# Minibinder mutations at the interface with bacterial ATPase P

The target was bacterial ATPase P.

Target sequence: MICIDIPGREELRIDRLALDFNGTIAADGVLAEGVAERIALLSDLVDVIVLTADTYGSASAACEGLPLRLLTFPSDSAGLSKEEIVRSLGGGVCCVGNGYNDIGMFDLAALRIAVLGEEGTCAALLGHADVLVPGPCEALDLLLRPSRLRATLRA

Starting binder sequence: SIDEIIELIQELLSIVFEGMRAVRRAERRGEISPEEAREARRILLEIIIMLNDMLNEFQALRRQQ

Here is the predicted structure of the unmutated complex.
Amino acid sequence: MICIDIPGREELRIDRLALDFNGTIAADGVLAEGVAERIALLSDLVDVIVLTADTYGSASAACEGLPLRLLTFPSDSAGLSKEEIVRSLGGGVCCVGNGYNDIGMFDLAALRIAVLGEEGTCAALLGHADVLVPGPCEALDLLLRPSRLRATLRA
Amino acid sequence: SIDEIIELIQELLSIVFEGMRAVRRAERRGEISPEEAREARRILLEIIIMLNDMLNEFQALRRQQ
């Protein structure tokens, strides 16, 4: 669990990290450089969950051997599926995403990080996010270096 | 075949996600209590995790061929 005291809001208690795959931590089915290393470090602190529609197994291949749980959902209902997964997890979930279909799960999360991804970022998602970062490594680094998160969100 | 097993698991996942949506509708209609809905979601999530573990195993086996 990661606990972060942020002046002006209740203490953040993060038990789980929910990562969207395509457009967030990966481009064209390939994990961004530095992401696997950070997932390994974070897995000692939180449960790492990767969310994907992955009908062809490219996310499964990319994530093989990493200390994470890959949860796939039907591609024709991605937003609702991500939302229901996060609702079922409960508690302190940090969600990381870039897309329109991340809005529902962001609204349930304790911490909501939007990534300015190579494949684009849904502008509407920014109104549902706590923080926008330029890439997936920067998103993960907010949790590994919580002073950055505190400085960004403090009142 | 391995491909047929993978397809079946994906169909099962689709059915379980439909079940999650049905639970949410029943809760919104007051047909089940919030406590009953939370328990049902917990059970359905456990099934999703199990099906995903199987899916990952068969996808890995397919890559070895």
């Amino acid at each position: 669990m990661i606990c972060i005291d942020i002046p002006g809001r209740e203490e953040l208690r993060i038990d789980r990290l929910a990562l969207d795959f395509n457009g967030t931590i990966a481009a064209d089915g390939v994990l961004a450089e530095g992401v696997a290393e950070r997932i390994a470090l974070l897995s000692d602190l939180v449960d790492v969950i990767v969310l994907t529609a992955d009908t062809y197994g490219s996310a499964s291949a990319a994530c093989e051997g990493l200390p994470l749980r890959l949860l796939t959902f039907p591609s024709d209902s991605a937003g609702l599926s991500k939302e229901e997964i996060v609702r079922s997890l409960g508690g302190g979930v940090c969600c990381v995403g870039n897309g329109y279909n991340d809005i529902g799960m962001f609204d349930l999360a304790a911490l909501r990080i939007a990534v300015l991804g190579e494949e684009g970022t849904c502008a509407a998602l920014l109104g549902h996010a706590d923080v926008l970062v330029p890439g997936p490594c920067e998103a993960l680094d907010l949790l590994l270096r919580p002073s950055r998160l505190r400085a960004t969100l403090r009142a | 075949s391995i491909d047929e097993i993978i397809e079946l698991i994906q169909e099962l996942l689709s059915i379980v996600f439909e079940g999650m949506r049905a639970v949410r509708r029943a809760e919104r209609r007051g047909e089940i209590s919030p406590e009953e809905a939370r328990e049902a979601r917990r059970i359905l999530l456990e099934i999703i995790i199990m099906l995903n573990d199987m899916l990952n195993e068969f996808q890995a086996l397919r890559r070895q061929q």

All structures and binding effects here were predicted by computer, and none was measured.

## The second helix and its surroundings

Trial 1 made Gln59Glu/Arg63Leu near the end of the binder's second helix. Gln59 had hydrogen-bonded to the target's Ser60, while Arg63 had rested on Ala61 and formed a salt bridge with Glu64. Predicted affinity decreased. Glu59 lay against the target's Tyr56 and Leu63 made no lasting contact, so either lost polar interaction could have been responsible.

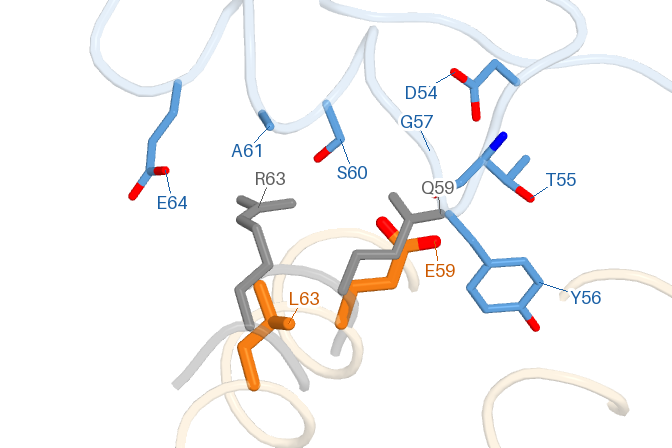
Gln59Glu/Arg63Leu near target Tyr56, Ser60, Ala61 and Glu64, with old side chains gray, new ones orange and target residues blue. Throughout, dashed lines are the polar contacts of just the one model drawn; the text counts only contacts that most of the models share.

Trial 2 applied Leu45Val/Asn52Glu to the starting design. Leu45 had touched the target's Ser88, and Asn52 had sat against the strand residues Leu71 and Thr72, hydrogen-bonding to the latter's backbone and side chain. The predicted effect was strongly negative. The complex could not be modelled with confidence, and the two mutations' contributions could not be separated.

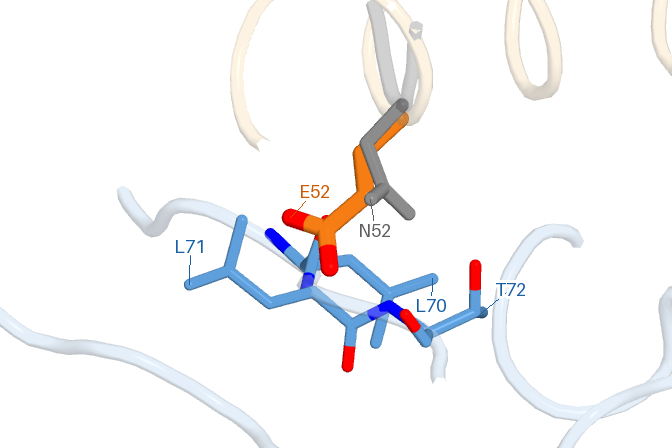
Asn52Glu, laid onto the earlier design's pose, beside target Leu70, Leu71 and Thr72.

Trial 3, Leu12Gly, removed a first-helix side chain that had no persistent contact with the target. Predicted affinity was essentially unchanged. Gly12 made no such contact either, which probably explained the tolerance, although glycine generally destabilizes helices.

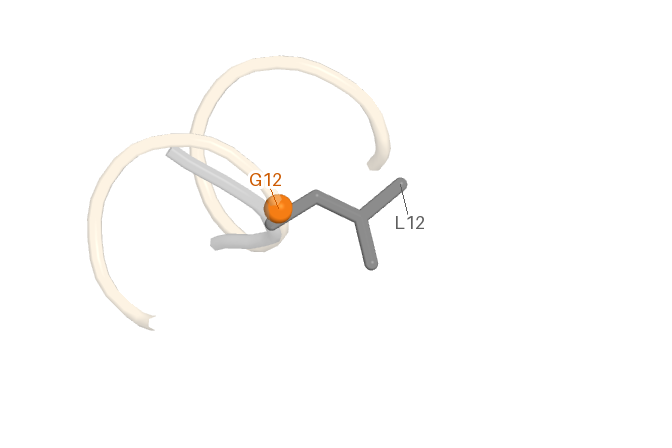
Leu12Gly, with no target residue near enough to be drawn.

Trial 4 tested Ile49Gln, where the isoleucine had leaned on the target's Arg69. It was predicted to weaken binding. Gln49 still touched Arg69, but the binder's Asp53 lost its salt bridge to that arginine, and Gln59 lost its bond to target Ser60. The cost may have come from these indirect losses.

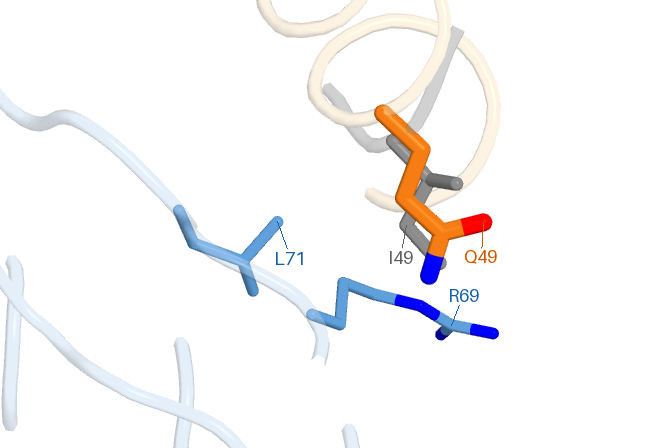
Ile49Gln beside target Arg69 and Leu71.

In trial 5, Asn52Ser shortened the side chain that had been bonded to the target's Thr72 and pressed against Leu71. Predicted affinity increased greatly, and this became the best design so far. Ser52 kept the Leu71 contact and the bond to the Thr72 backbone. Elsewhere, binder Leu13, Arg21 and Ile49 gained contacts with target Thr72, Leu80 and Leu71, respectively. The smaller residue probably let the helices settle closer to the target.

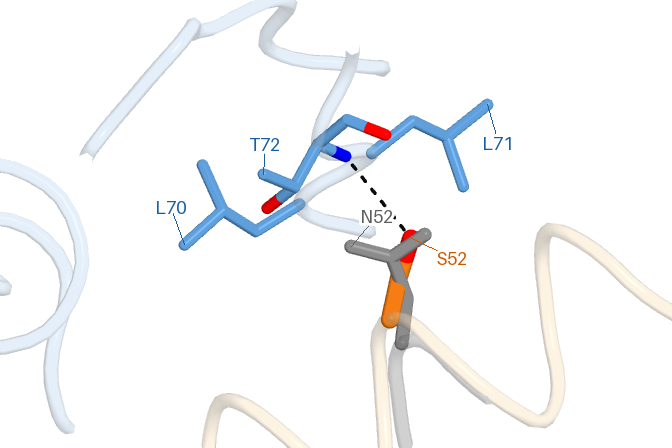
Asn52Ser against target Leu70, Leu71 and Thr72.

Trial 6 added Leu55Gln to the Ser52 design, replacing a leucine that had rested on the target's Thr72. The predicted effect was neutral. Gln55 only grazed target Ala53, Asp54 and Thr72, while binder Ser52 gained another hydrogen bond to Thr72, perhaps offsetting the looser packing.

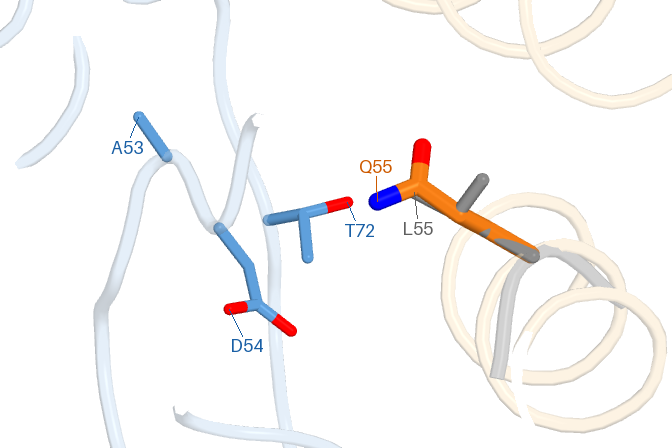
Leu55Gln near target Ala53, Asp54 and Thr72.

## The first helix and the Glu84–Leu89 face

Trial 7, Leu13Val, altered a first-helix residue that had also touched the target's Thr72. Predicted affinity held steady. Val13 met target Phe73 instead, apparently trading one nonpolar contact for a comparable one.

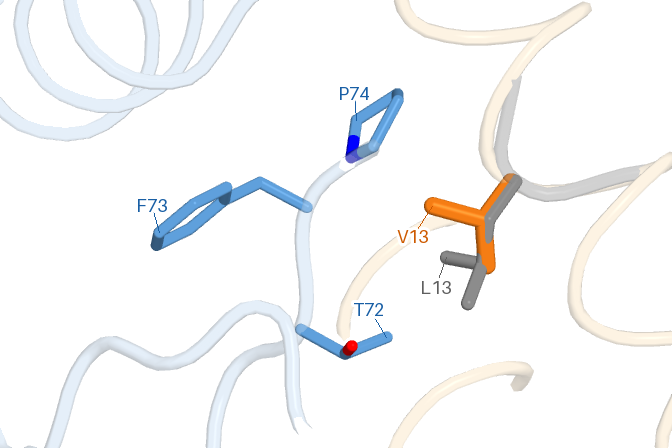
Leu13Val beside target Thr72, Phe73 and Pro74.

Trial 8 introduced Met20Lys, where methionine had lain along the target's Glu84. It was predicted to leave binding about the same. Lys20 kept that contact and hydrogen-bonded to target Ser88, but formed no salt bridge. Its long carbon chain probably stood in for methionine.

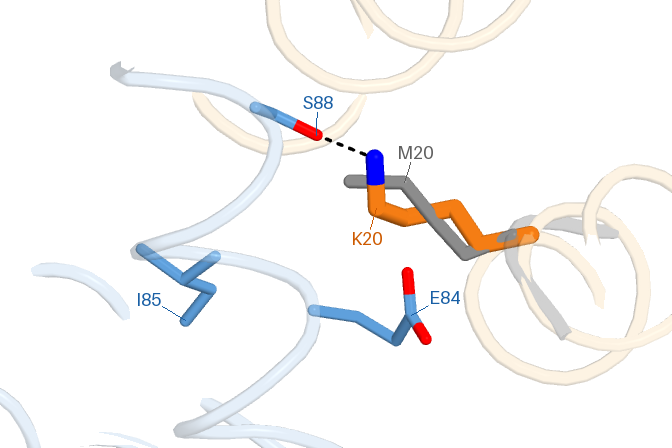
Met20Lys beside target Glu84, Ile85 and Ser88.

Trial 9 combined Arg24Lys/Arg63Met. Arg24 had lain against the target's Arg87 despite their like charges, and Arg63 had engaged target Ser60, Ala61 and Glu64. The pair was predicted to diminish binding sharply. Lys24 formed salt bridges with target Glu83 and Glu84 while staying near Arg87, but Met63 had no stable partner. Losing the Arg63 interactions was a plausible cause, though it was not tested separately.

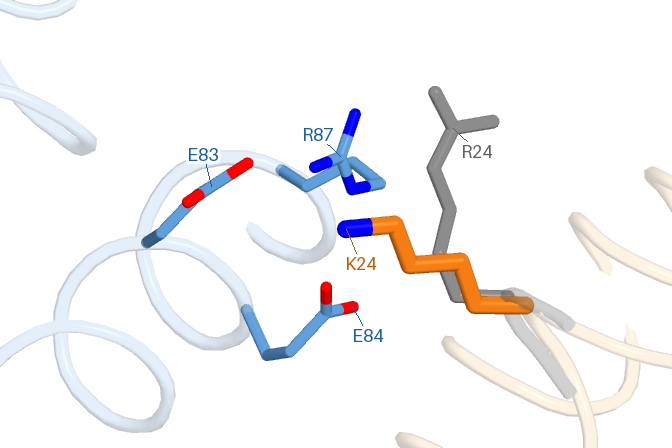
Arg24Lys near target Glu83, Glu84 and Arg87.

Trial 10 made Leu45Val alone. In the best design so far, Leu45 had reached the target's Ser88 and Leu89. Predicted affinity decreased steeply. Val45 touched only Ser88, and binder Arg24 and Arg41 both stopped packing against target Arg87. Valine, shorter and less suited to helices, seemed unable to fill this space, which may also have contributed in trial 2.

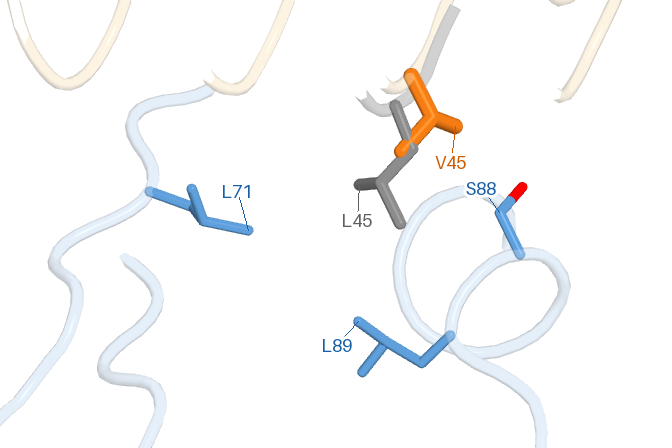
Leu45Val near target Leu71, Ser88 and Leu89.

Trial 11 was Arg41Lys/Arg63Lys. Arg41 had rested on the target's Arg87 and Ser88, while Arg63 had contacted Ser60, Ala61 and Glu64. The predicted effect was markedly negative. Both lysines merely brushed the target, and the Glu64 salt bridge disappeared. Positive charge was apparently not enough at one or both sites, where arginine had offered more reach and a broad, flat tip.

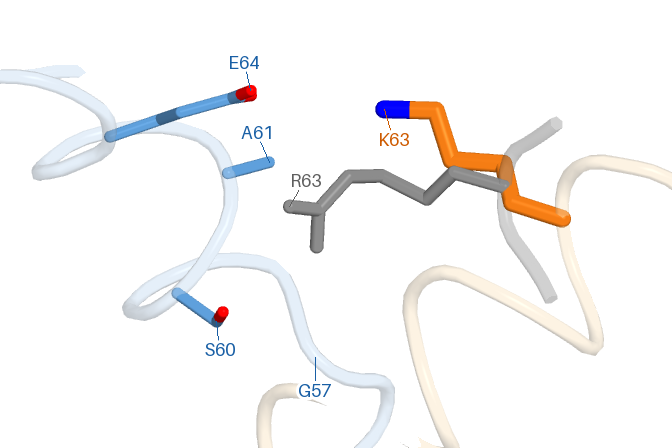
Arg63Lys near target Gly57, Ser60, Ala61 and Glu64.

Trial 12, Arg41Val, changed only the arginine that had covered the target's Arg87 and Ser88. It was predicted to weaken binding greatly. Val41 scarcely reached Ser88 and left Arg87 uncovered, suggesting that arginine's packing here outweighed any repulsion between like charges.

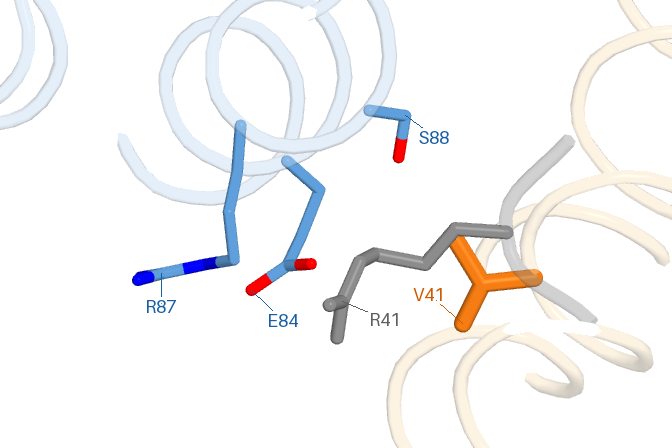
Arg41Val near target Glu84, Arg87 and Ser88.

## The Arg69–Thr72 strand and the Asp54–Gly57 loop

Trial 13 made Ser52His, where serine had touched the target's Leu71 and bonded to the Thr72 backbone. A large decrease in affinity was predicted. No reliable bound arrangement emerged, so the new contacts were unknown. The ring was probably too bulky, consistent with the results for asparagine and the glutamate-containing pair.

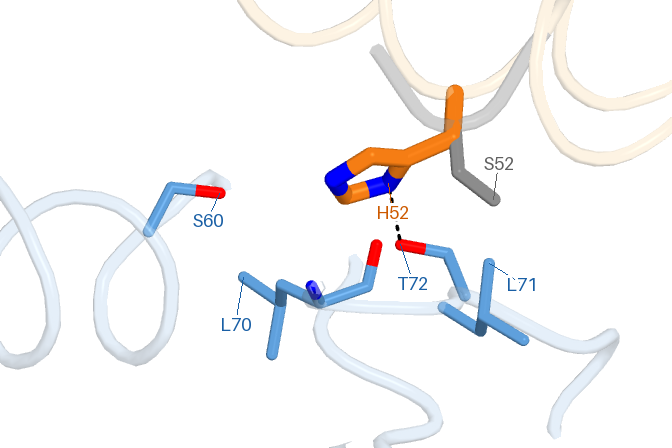
Ser52His with target Ser60, Leu70, Leu71 and Thr72.

Trial 14 paired Leu55Ile/Gln59Glu. Leu55 had contacted the target's Thr72, and Gln59 had touched Ser60 and bonded to the Asp54 backbone. Predicted affinity decreased. Ile55 retained Thr72, but Glu59 met only Gly57, and binder Asn56 lost its bond to target Ser60. Glutamate cannot donate a hydrogen bond to a backbone carbonyl, which may have mattered, though it was never tried alone.

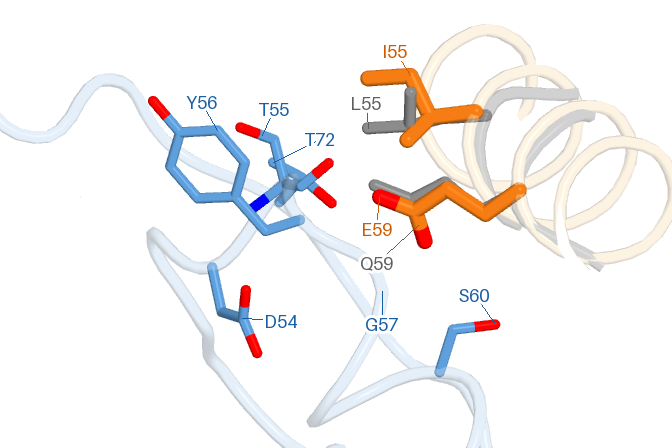
Leu55Ile/Gln59Glu near target Asp54, Gly57, Ser60 and Thr72.

Trial 15 tested Gln10His in the first helix, where glutamine had by then only skimmed the target's Asp54 and Thr55. It was predicted to strengthen binding and was carried forward alongside Ser52. His10 made only faint contact with target Ala53, Asp54 and Thr72, so the contacts did not explain the gain.

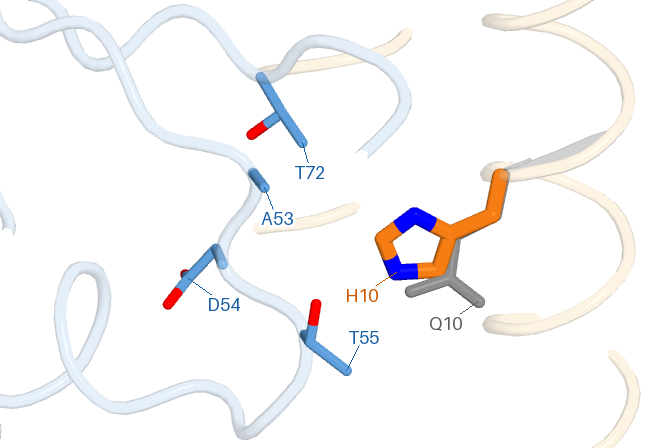
Gln10His near target Ala53, Asp54, Thr55 and Thr72.

Trial 16 added Arg24Ser/Gln59Tyr. Arg24 had been against the target's Arg87, and Gln59 against Ser60. The predicted effect was positive, and both mutations joined the best design so far. Ser24 hydrogen-bonded to target Glu84. Tyr59 spread across target Tyr56, Gly57 and Ser60 and bonded to the backbone of Asp54 and Thr55, while binder Arg62 gained a bond to the Tyr56 backbone. Better loop coverage, removal of a like-charge pairing, or both could have helped.

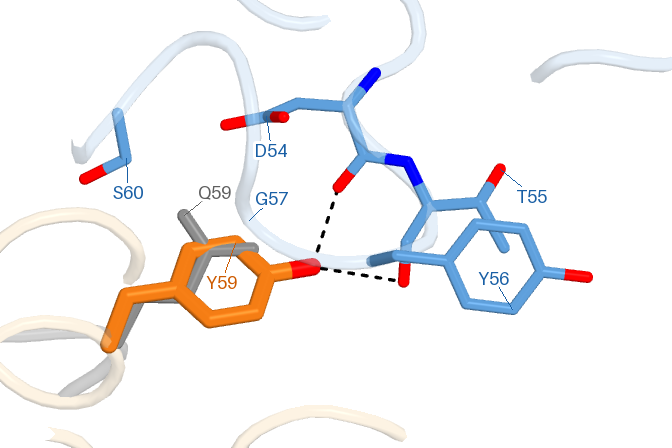
Gln59Tyr along target Asp54, Thr55, Tyr56, Gly57 and Ser60.

Trial 17 made Leu55Ala/Asn56His in that design. Leu55 had lain on the target's Thr72, and Asn56 had hydrogen-bonded to Ser60. These mutations were predicted to diminish binding. His56 kept the Ser60 bond and added packing and a backbone bond with target Leu70, whereas Ala55 lost contact. Alanine may have left a gap, or histidine may have fitted poorly despite its added contacts.

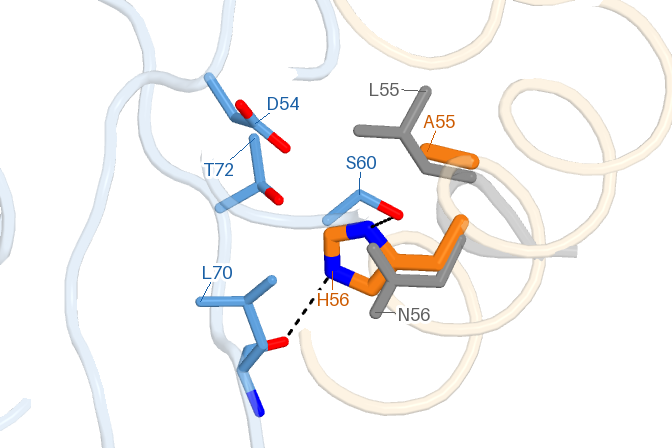
Leu55Ala/Asn56His near target Asp54, Ser60, Leu70 and Thr72.

Trial 18, Ser52Thr, added a methyl group to the residue that had met the target's Leu71 and the Thr72 backbone. Predicted affinity hardly moved. Thr52 preserved the backbone bond and touched target Leu70, Leu71 and Thr72, suggesting that the site had room for a short, branched side chain.

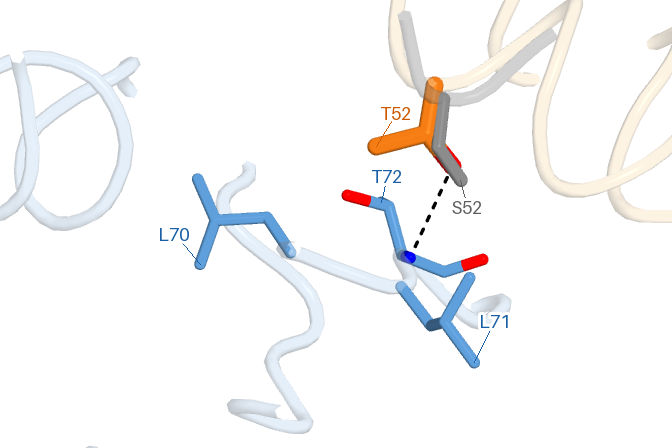
Ser52Thr against target Leu70, Leu71 and Thr72.

Trial 19 placed Ile49Glu where isoleucine had rested on the target's Arg69. The predicted effect was negligible. Glu49 formed a salt bridge with Arg69 and touched target Leu71. That pairing may have repaid the cost of removing water from a polar group, as neutral glutamine could not in the starting design.

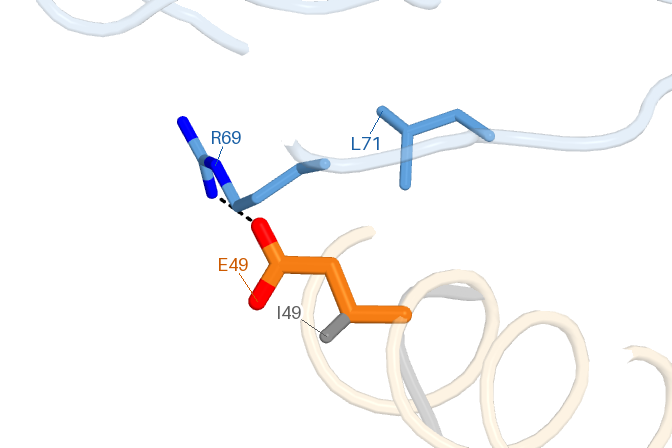
Ile49Glu beside target Arg69 and Leu71.

## The whole interface

The best design overall came from trial 16 and carried Gln10His/Arg24Ser/Asn52Ser/Gln59Tyr. Its predicted affinity was far higher than the starting design's, and its interface was modelled with confidence.

Final binder sequence: SIDEIIELIHELLSIVFEGMRAVSRAERRGEISPEEAREARRILLEIIIMLSDMLNEFYALRRQQ

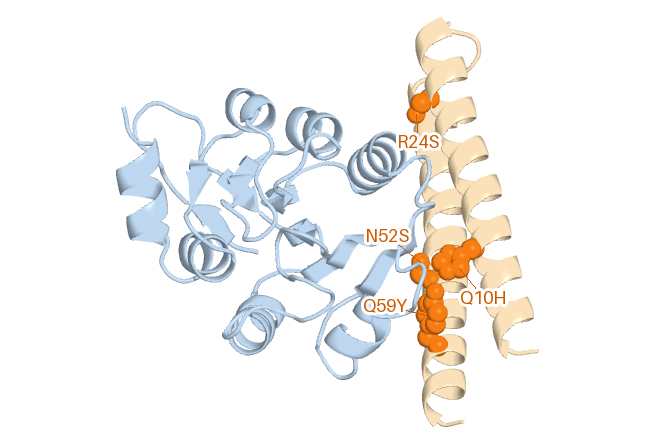
The final complex, with the target pale blue, the binder pale orange and side chains that differ from the start shown as orange spheres.

The predictions favored a short hydroxyl side chain, serine or threonine, at binder position 52, bonded to the target's Thr72 backbone. They also favored the long side chains of binder Arg41 and Leu45 against the target helix around Arg87 and Ser88. Binder Phe17 covered target Phe73, Pro74, Ser81 and Ile85, and binder Asp53 paired with Arg69, though neither was mutated.

Around the target's Asp54–Gly57 loop, the favored design had a ring and a hydrogen-bond donor in binder Tyr59, which was tested only together with Ser24. Nearby, binder Asn56 bonded to target Ser60 and binder Arg63 paired with Glu64. His10 was preferred for unclear reasons. Binder positions 12, 13, 20, 49 and 55 each accepted a substitution with little predicted change.

The predictions argued against bulk at binder position 52, valine at 41 or 45, and glutamine at 49. With less certainty, because these came only in pairs, they also disfavored glutamate at 59, Leu55Ala/Asn56His and replacing Arg63. An extra hydrogen bond or salt bridge did not by itself ensure higher predicted affinity, and close fit appeared to matter more.